Engineer: The target is a DUF4176 domain-containing protein.
Target sequence: MGESVKVKDILYYARIIPTVGIFDVCQLIIRTVRKDYFVGCDKVDKHAYLFNYSDLGEVVFHDRKQALNKVLAAEANNKMKISKETFYEEY
Starting binder: QNYRRPPIPEGHDDTAARAYFAVQDNGGRASVDEIVRLAKSIDPDISERIARKIASSIYMFFRNQ

Folding the sequences together gives this model.
């Protein structure tokens, strides 16, 4: 339920890129906060990501466990989709 | 789903955000070249390389919607 964002806050980005098999949680340190957007920086790869406030609770979270649950659900759904496609190809 | 977020070059957060919202307001429809021109209109001193990184990031974001 964390609805406010401040510079130097720590947020957790549920990074889901099925085409390259990326399903992970990125810890971001917020560097820019504006009325209608914020930007967080991943200290590992030094990349920064732009979010709007509707992304809170959907793709970026104050609570790491919520981000992880999102990633795990997306990974499970992706495996089910691939299995269905492989079944048709094996005819 | 908007799980993939384009990387934003350091020092250009406001330019990238303004370009992103302008493309969003246009229904997510813009070519890379159109977004490059938009970024340059927002920040006339922006380098071509940085404008293209911003534009590619925004373009890919809306293509993967």
């Amino acid at each position: 339920m964390g609805e406010s964002v401040k510079v130097k806050d720590i947020l957790y980005y549920a990074r889901i890129i099925p085409t390259v098999g990326i399903f992970d949680v990125c810890q971001l340190i917020i560097r820019t906060v504006r009325k209608d957007y914020f930007v967080g920086c991943d200290k590992v790869d030094k990349h920064a990501y732009l979010f709007n406030y509707s992304d809170l609770g959907e793709v970026v979270f104050h609570d790491r466990k919520q981000a992880l649950n999102k990633v795990l659900a997306a990974e499970a759904n992706n495996k089910m989709k691939i299995s269905k496609e492989t079944f048709y190809e094996e005819y | 789903q908007n799980y993939r977020r384009p990387p934003i070059p350091e020092g250009h957060d406001d330019t990238a955000a303004r370009a992103y919202f302008a493309v969003q307001d246009n229904g997510g429809r813009a070519s890379v070249d159109e977004i490059v021109r938009l970024a340059k209109s927002i920040d006339p001193d922006i380098s071509e390389r940085i404008a293209r990184k911003i534009a590619s990031s925004i373009y890919m974001f809306f293509r993967n919607q």

Analyst: Every structure and binding change here is a computed prediction, not a measurement.

Engineer: What does p.Ile8Val do to the binder?

Analyst: Predicted affinity is essentially unchanged, so the starting design stays. Both loop residues rest against target Leu50 and make a backbone hydrogen bond to target Arg31. Valine adds a backbone pairing with target Ala48, without evident benefit.

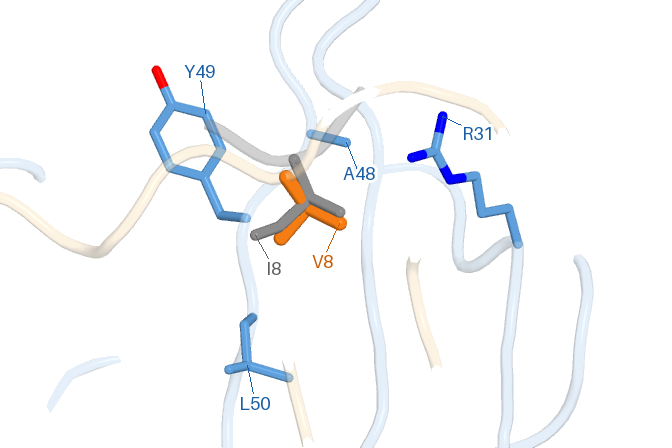
Binder p.Ile8Val, old side chain gray and new orange, with target Arg31, Ala48 and Leu50 in blue. These views use one predicted model apiece and draw its polar contacts as dashes; the discussion ignores those that don't recur across predictions.

Engineer: And p.Asp14Asn?

Analyst: Predicted affinity decreases. Asp14, in the binder's first helix, forms a salt bridge with target Arg34 and a hydrogen bond with target Tyr37. The mutant cannot be placed reliably, but asparagine is similar in shape and neutral, suggesting that the charge matters.

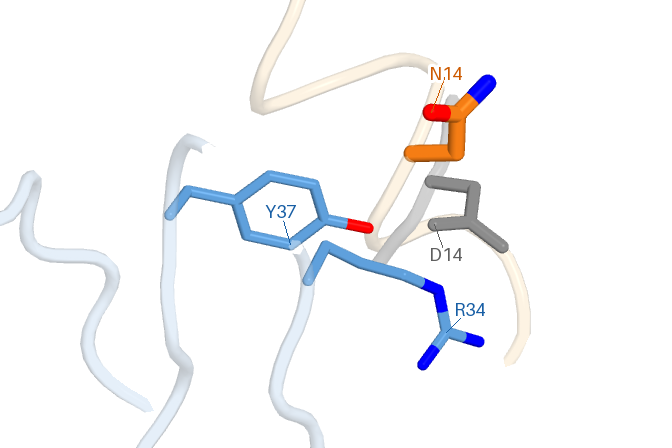
Binder p.Asp14Asn with target Arg34 and Tyr37.

Engineer: How about p.Pro7Glu?

Analyst: It comes out about level and is not kept. This loop position trades contact with target His47 for contact with target Tyr49, apparently an even exchange.

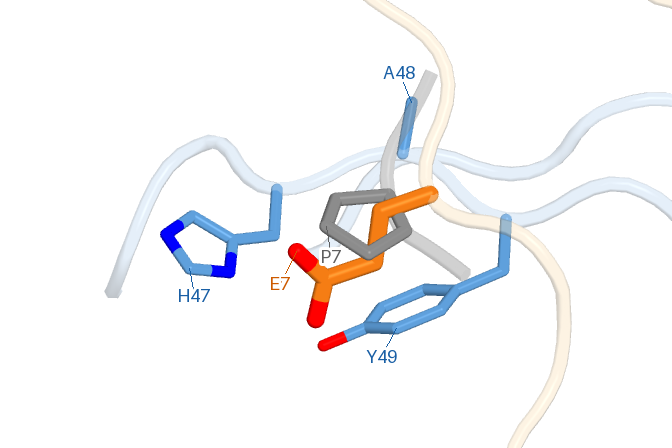
Binder p.Pro7Glu beside target His47, Ala48 and Tyr49.

Engineer: What about p.Glu10Gln with p.Asp13Tyr?

Analyst: The pair underperforms in silico. Binder Glu10 lies against target Arg31, while binder Asp13 salt-bridges that arginine, hydrogen-bonds to target Thr32 and touches target Val39. Removing both acids near a positive charge is plausibly costly, but the mutant's placement is uncertain and neither mutation is isolated.

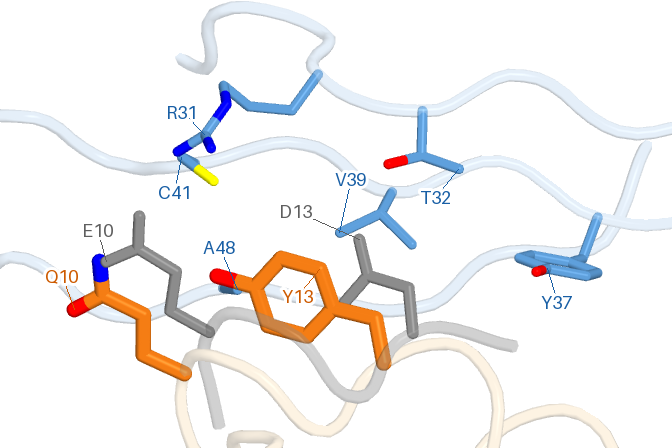
Binder p.Glu10Gln and p.Asp13Tyr with target Arg31, Thr32 and Val39.

Engineer: And p.Arg4Lys with p.Phe21Glu?

Analyst: This mutant is predicted to bind more weakly, and its contacts are unresolved. Binder Arg4 only grazes target Ile17, whereas Phe21, in the binder's first helix, lies against target Asp36 and Tyr37. Glutamate there may sacrifice aromatic packing and repel the aspartate, though the lysine could also contribute.

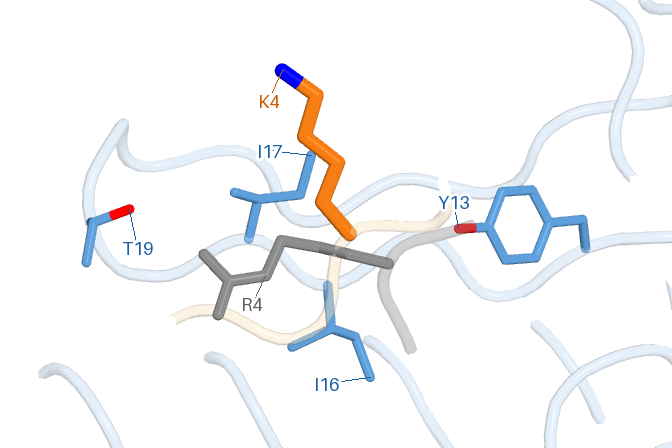
Binder p.Arg4Lys near target Ile16, Ile17 and Thr19.

Engineer: What happens with p.Tyr3Trp?

Analyst: Predicted binding holds steady, leaving the starting design in place. Binder Tyr3 brushes target Tyr13 and Arg15, while tryptophan settles against target Ile17. The larger ring finds a hydrophobic partner without an evident advantage.

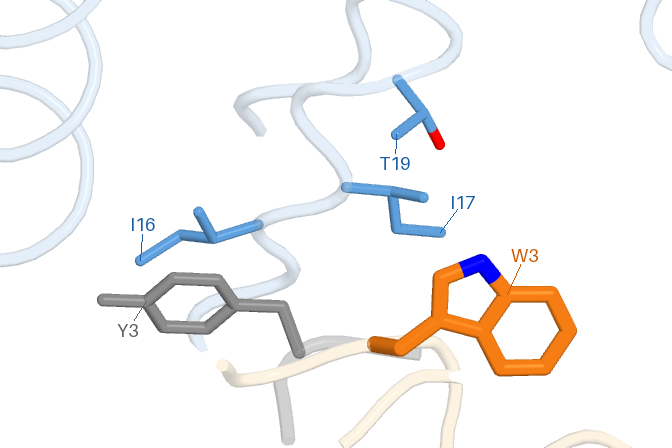
Binder p.Tyr3Trp near target Ile16, Ile17 and Thr19, with the old binder overlaid on the new pose.

Engineer: And p.Tyr3Thr with p.Arg4Ile?

Analyst: Predicted affinity increases, making this the best design so far. Unlike the loosely touching tyrosine, binder Thr3 nestles against target Ile16 and Val59. It hydrogen-bonds to the backbone of target Ala14 and Ile16, and its own backbone bonds to target Tyr13 and Ile16. Binder Ile4 packs against target Ile17, which arginine only skims.

Nearby, binder Arg5 reaches target Val59 and binder Pro6 gains packing and a backbone pairing with target Leu50, while binder Pro7 leaves target His47. A small hydroxyl-bearing residue beside a hydrophobic one may let the loop lie closer along the target strand, but the credit belongs to the pair.

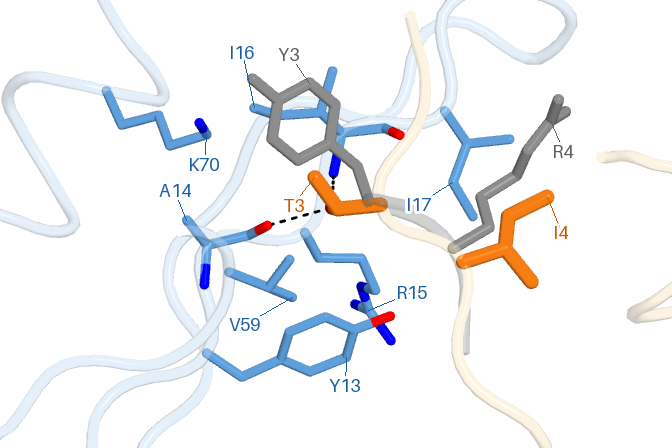
Binder p.Tyr3Thr and p.Arg4Ile with target Tyr13, Ala14, Ile16, Ile17 and Val59.

Engineer: From there, what do p.Thr3Val and p.Ala17Arg do?

Analyst: They come out far behind in the prediction, with no dependable bound arrangement. Valine mimics binder Thr3 in shape but lacks its hydrogen-bonding hydroxyl. In the binder's first helix, Ala17 sits against target Tyr37, where arginine may be too bulky. Either could be responsible.

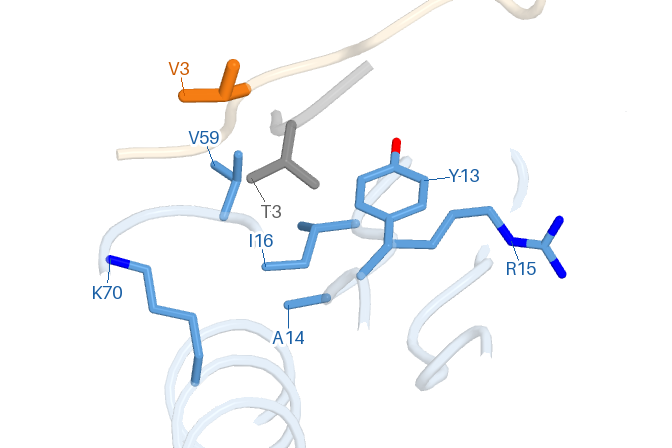
Binder p.Thr3Val with target Tyr13, Ala14, Ile16 and Val59.

Engineer: How does p.Ala16Val fare?

Analyst: It is inferior by the score. Neither residue at this helix position touches the target consistently, and binder Ile8 even gains packing against target Ala48. The contacts do not explain the decline.

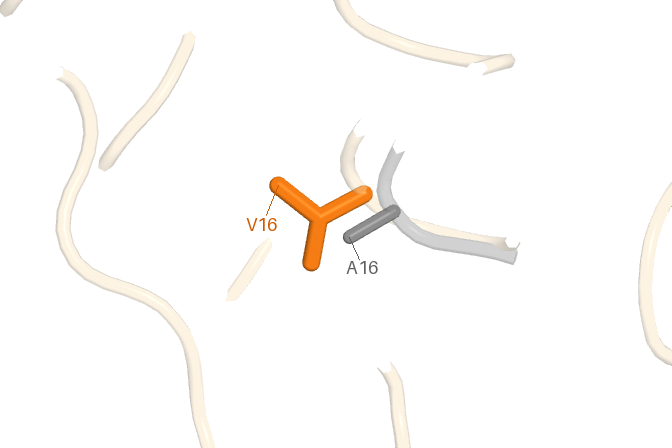
Binder p.Ala16Val, with no target residue close enough to draw.

Engineer: What does p.Ile8Val do in this background?

Analyst: It is predicted to bind more tightly, and joins Thr3 and Ile4 in the best design so far. Valine keeps isoleucine's backbone pairing with target Ala48, packs against target Val39 and Ala48 instead of Leu50, and adds a backbone hydrogen bond to target Arg31. Binder Arg5 leaves target Tyr49, gaining a hydrogen bond to target Leu50's backbone and packing against target Asp55. Since this mutation is neutral in the starting design, the shorter side chain may help only once the loop is reseated.

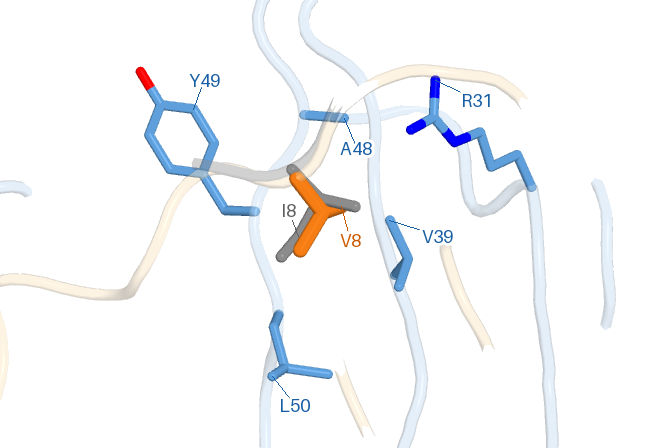
Binder p.Ile8Val among target Arg31, Val39, Ala48 and Leu50.

Engineer: And p.Thr3Tyr with p.Asp14Glu?

Analyst: Predicted affinity decreases sharply. Binder Tyr3 retains its own backbone's bonds but loses threonine's additional ones to target Ala14 and Ile16. The longer binder Glu14 keeps the salt bridge to target Arg34, yet its backbone no longer bonds to target Tyr37. Binder Val8 also shifts its packing from target Val39 and Ala48 to Leu50. This mutant cannot apportion the cost.

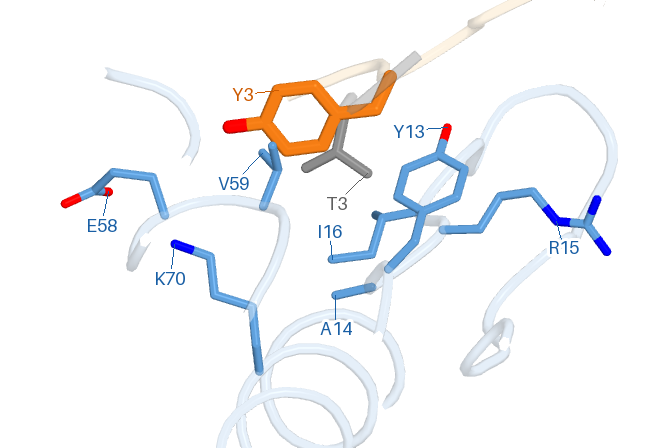
Binder p.Thr3Tyr near target Tyr13, Ala14, Ile16 and Val59.

Engineer: What about p.Tyr20Pro?

Analyst: It underperforms badly in silico, without a trustworthy pose. Tyr20, in the binder's first helix, leans on target Leu50. Proline removes that ring and cannot donate a helical backbone hydrogen bond, so it may disturb both packing and helix.

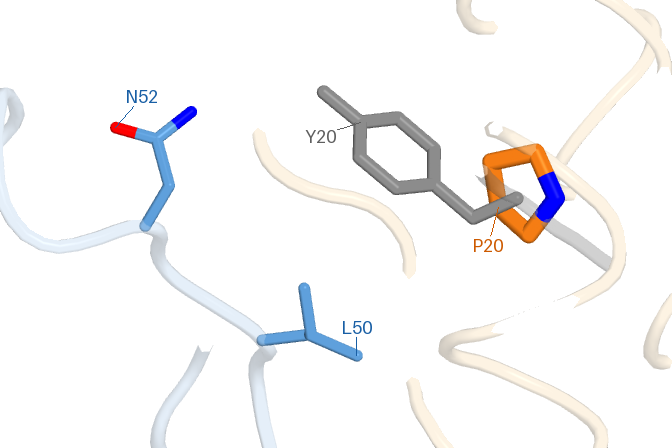
Binder p.Tyr20Pro with target Leu50 and Asn52.

Engineer: And p.Thr3Asp with p.Tyr20Leu?

Analyst: The mutant is far inferior by the score. Binder Asp3 keeps its own backbone's bonds but loses threonine's other hydrogen bonds and its packing against target Ile16 and Val59, a hydrophobic patch that probably disfavors charge. Binder Leu20 scarcely reaches tyrosine's partner, target Leu50. Binder Arg5 also loses contacts, and new ones from binder Asn2 to target Ile17 and Thr19 evidently do not compensate.

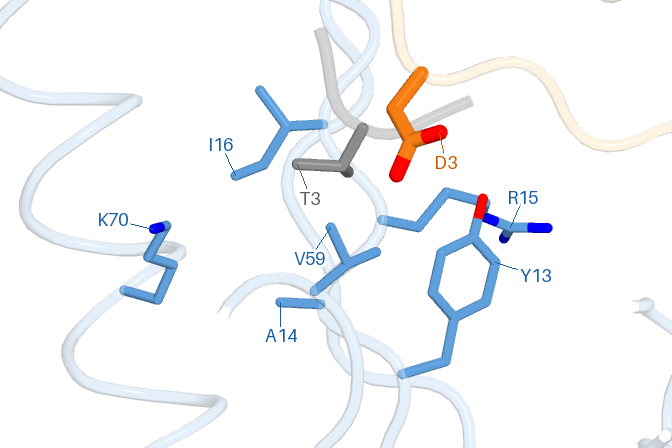
Binder p.Thr3Asp beside target Tyr13, Ile16 and Val59.

Engineer: What does p.Thr3Tyr do alone?

Analyst: It is predicted to bind much more weakly. Threonine's hydrogen bonds and packing give way to glancing contact with target Tyr13 and Ile16. Binder Pro6 loses its backbone pairing with target Leu50, and binder Val8 leaves target Val39. This isolates threonine's importance in this design, and suggests that a large ring unsettles the loop well beyond its own position.

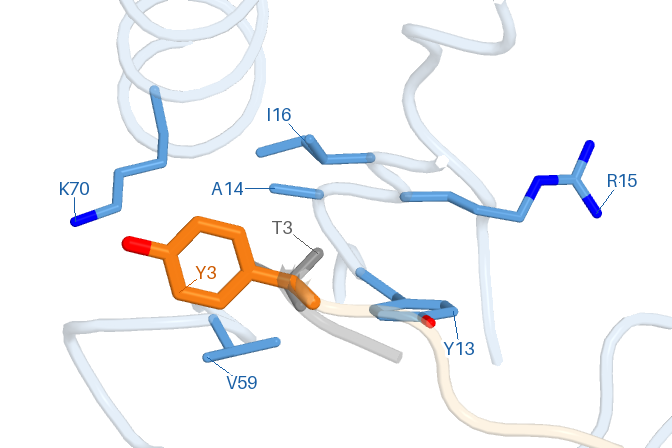
Binder p.Thr3Tyr with target Tyr13, Ala14, Arg15 and Ile16.

Engineer: How about p.Arg5Lys with p.Ala17Asn?

Analyst: Predicted affinity decreases steeply, and the new contacts are uncertain. Binder Arg5 salt-bridges target Asp55, hydrogen-bonds to target Tyr13 and Leu50, and packs against target residues including Phe51 and Val59. Lysine keeps the charge but lacks arginine's broad, flat hydrogen-bonding group. Asparagine adds polar bulk where binder Ala17 meets target Tyr37 and Leu50. Both mutations may contribute.

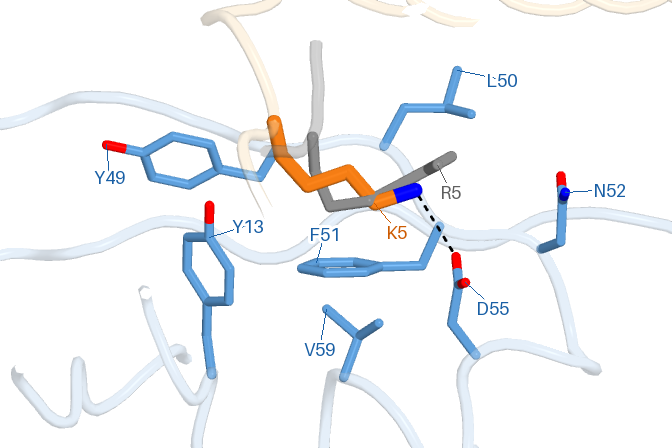
Binder p.Arg5Lys among target Tyr13, Leu50, Phe51, Asp55 and Val59.

Engineer: And p.Val8Trp?

Analyst: It comes out far behind in the prediction, with no reliable placement. Binder Val8 fits against target Val39 and Ala48 while its backbone bonds to target Arg31 and Ala48. Tryptophan is probably too large for that close approach.

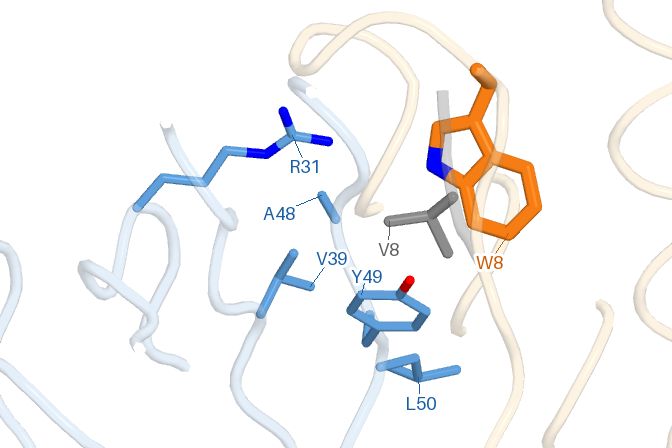
Binder p.Val8Trp overlaid on the earlier design's pose, near target Arg31, Val39 and Ala48.

Engineer: What about p.Thr3His with p.Arg5Lys?

Analyst: This pair underperforms heavily in silico. Binder His3 merely brushes target Tyr13 and Arg15, and binder Lys5 holds no steady contact, so threonine's hydrogen bonds and arginine's salt bridge both vanish. Binder Val8 also loses its packing. The loop appears to loosen, though neither mutation can be singled out.

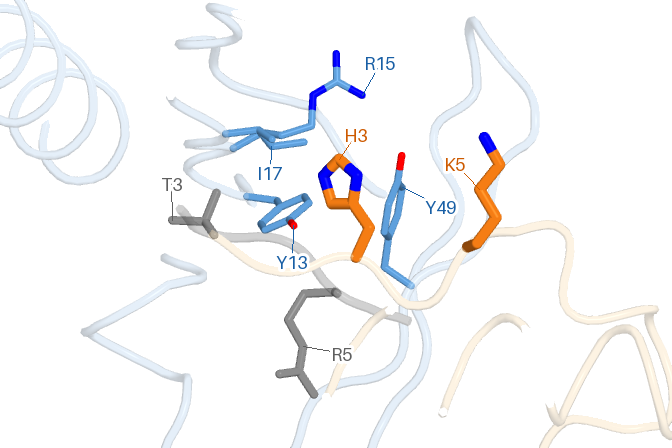
Binder p.Thr3His and p.Arg5Lys near target Tyr13, Arg15 and Tyr49, with the old binder overlaid on the new pose.

Engineer: What does p.Pro7Glu do in this background?

Analyst: It comes out ahead in the prediction and becomes the best design so far. Binder Pro7 touches only target Tyr49. Glutamate keeps that contact and adds packing and a hydrogen bond with target His47. In the starting design it merely swaps partners, so the intervening loop mutations may position its longer, polar side chain to reach both.

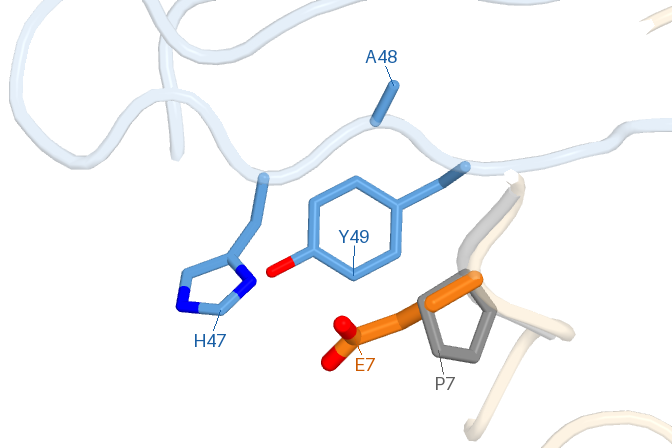
Binder p.Pro7Glu with target His47, Ala48 and Tyr49.

Engineer: And p.Asp13Asn?

Analyst: Predicted affinity decreases greatly. Asparagine preserves aspartate's hydrogen bond to target Thr32 and contact with target Val39, but loses the salt bridge to target Arg31. Binder Val8 also loses its backbone bond to that arginine, and binder Ala17 leaves target Leu50. The charge may hold the arginine where both helix and loop can engage it.

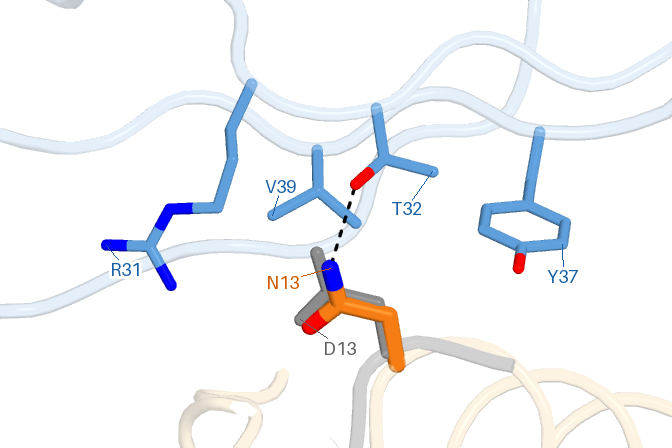
Binder p.Asp13Asn beside target Arg31, Thr32 and Val39.

Engineer: Which design is best overall?

Analyst: The one carrying p.Tyr3Thr, p.Arg4Ile, p.Pro7Glu and p.Ile8Val, which is predicted to bind much more tightly than the start.
Final binder: QNTIRPEVPEGHDDTAARAYFAVQDNGGRASVDEIVRLAKSIDPDISERIARKIASSIYMFFRNQ

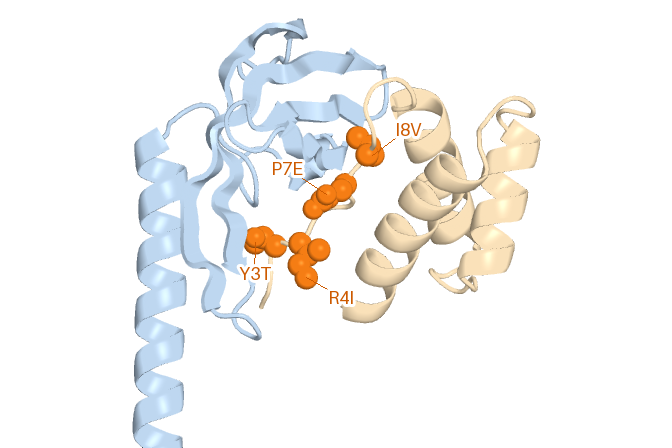
The final complex, with the target pale blue, the binder pale orange and side chains that differ from the start as orange spheres.

Engineer: What does this target want from a binder?

Analyst: The predictions favor an N-terminal loop hydrogen-bonded along the target's strands. That means small, hydroxyl-bearing Thr3 at target Ala14 and Ile16, Arg5 at target Asp55, Glu7 reaching target His47, and compact Val8 against target Val39 and Ala48. Hydrophobic Ile4 covers target Ile17, though neither it nor Arg5 is tested alone. Glu7 and Val8 help only in the remodelled loop, so a neutral mutation can deserve another look after its neighbors change.

In the binder's first helix, the predictions favor the acids Asp13 and Asp14 opposite target Arg31 and Arg34. With less direct evidence, they favor small Ala17 and aromatic Tyr20 and Phe21 over the target surface around Tyr37 and Leu50. They disfavor neutralizing either aspartate, large rings at binder positions 3 and 8 in the remodelled loop, valine at 16 and proline at 20.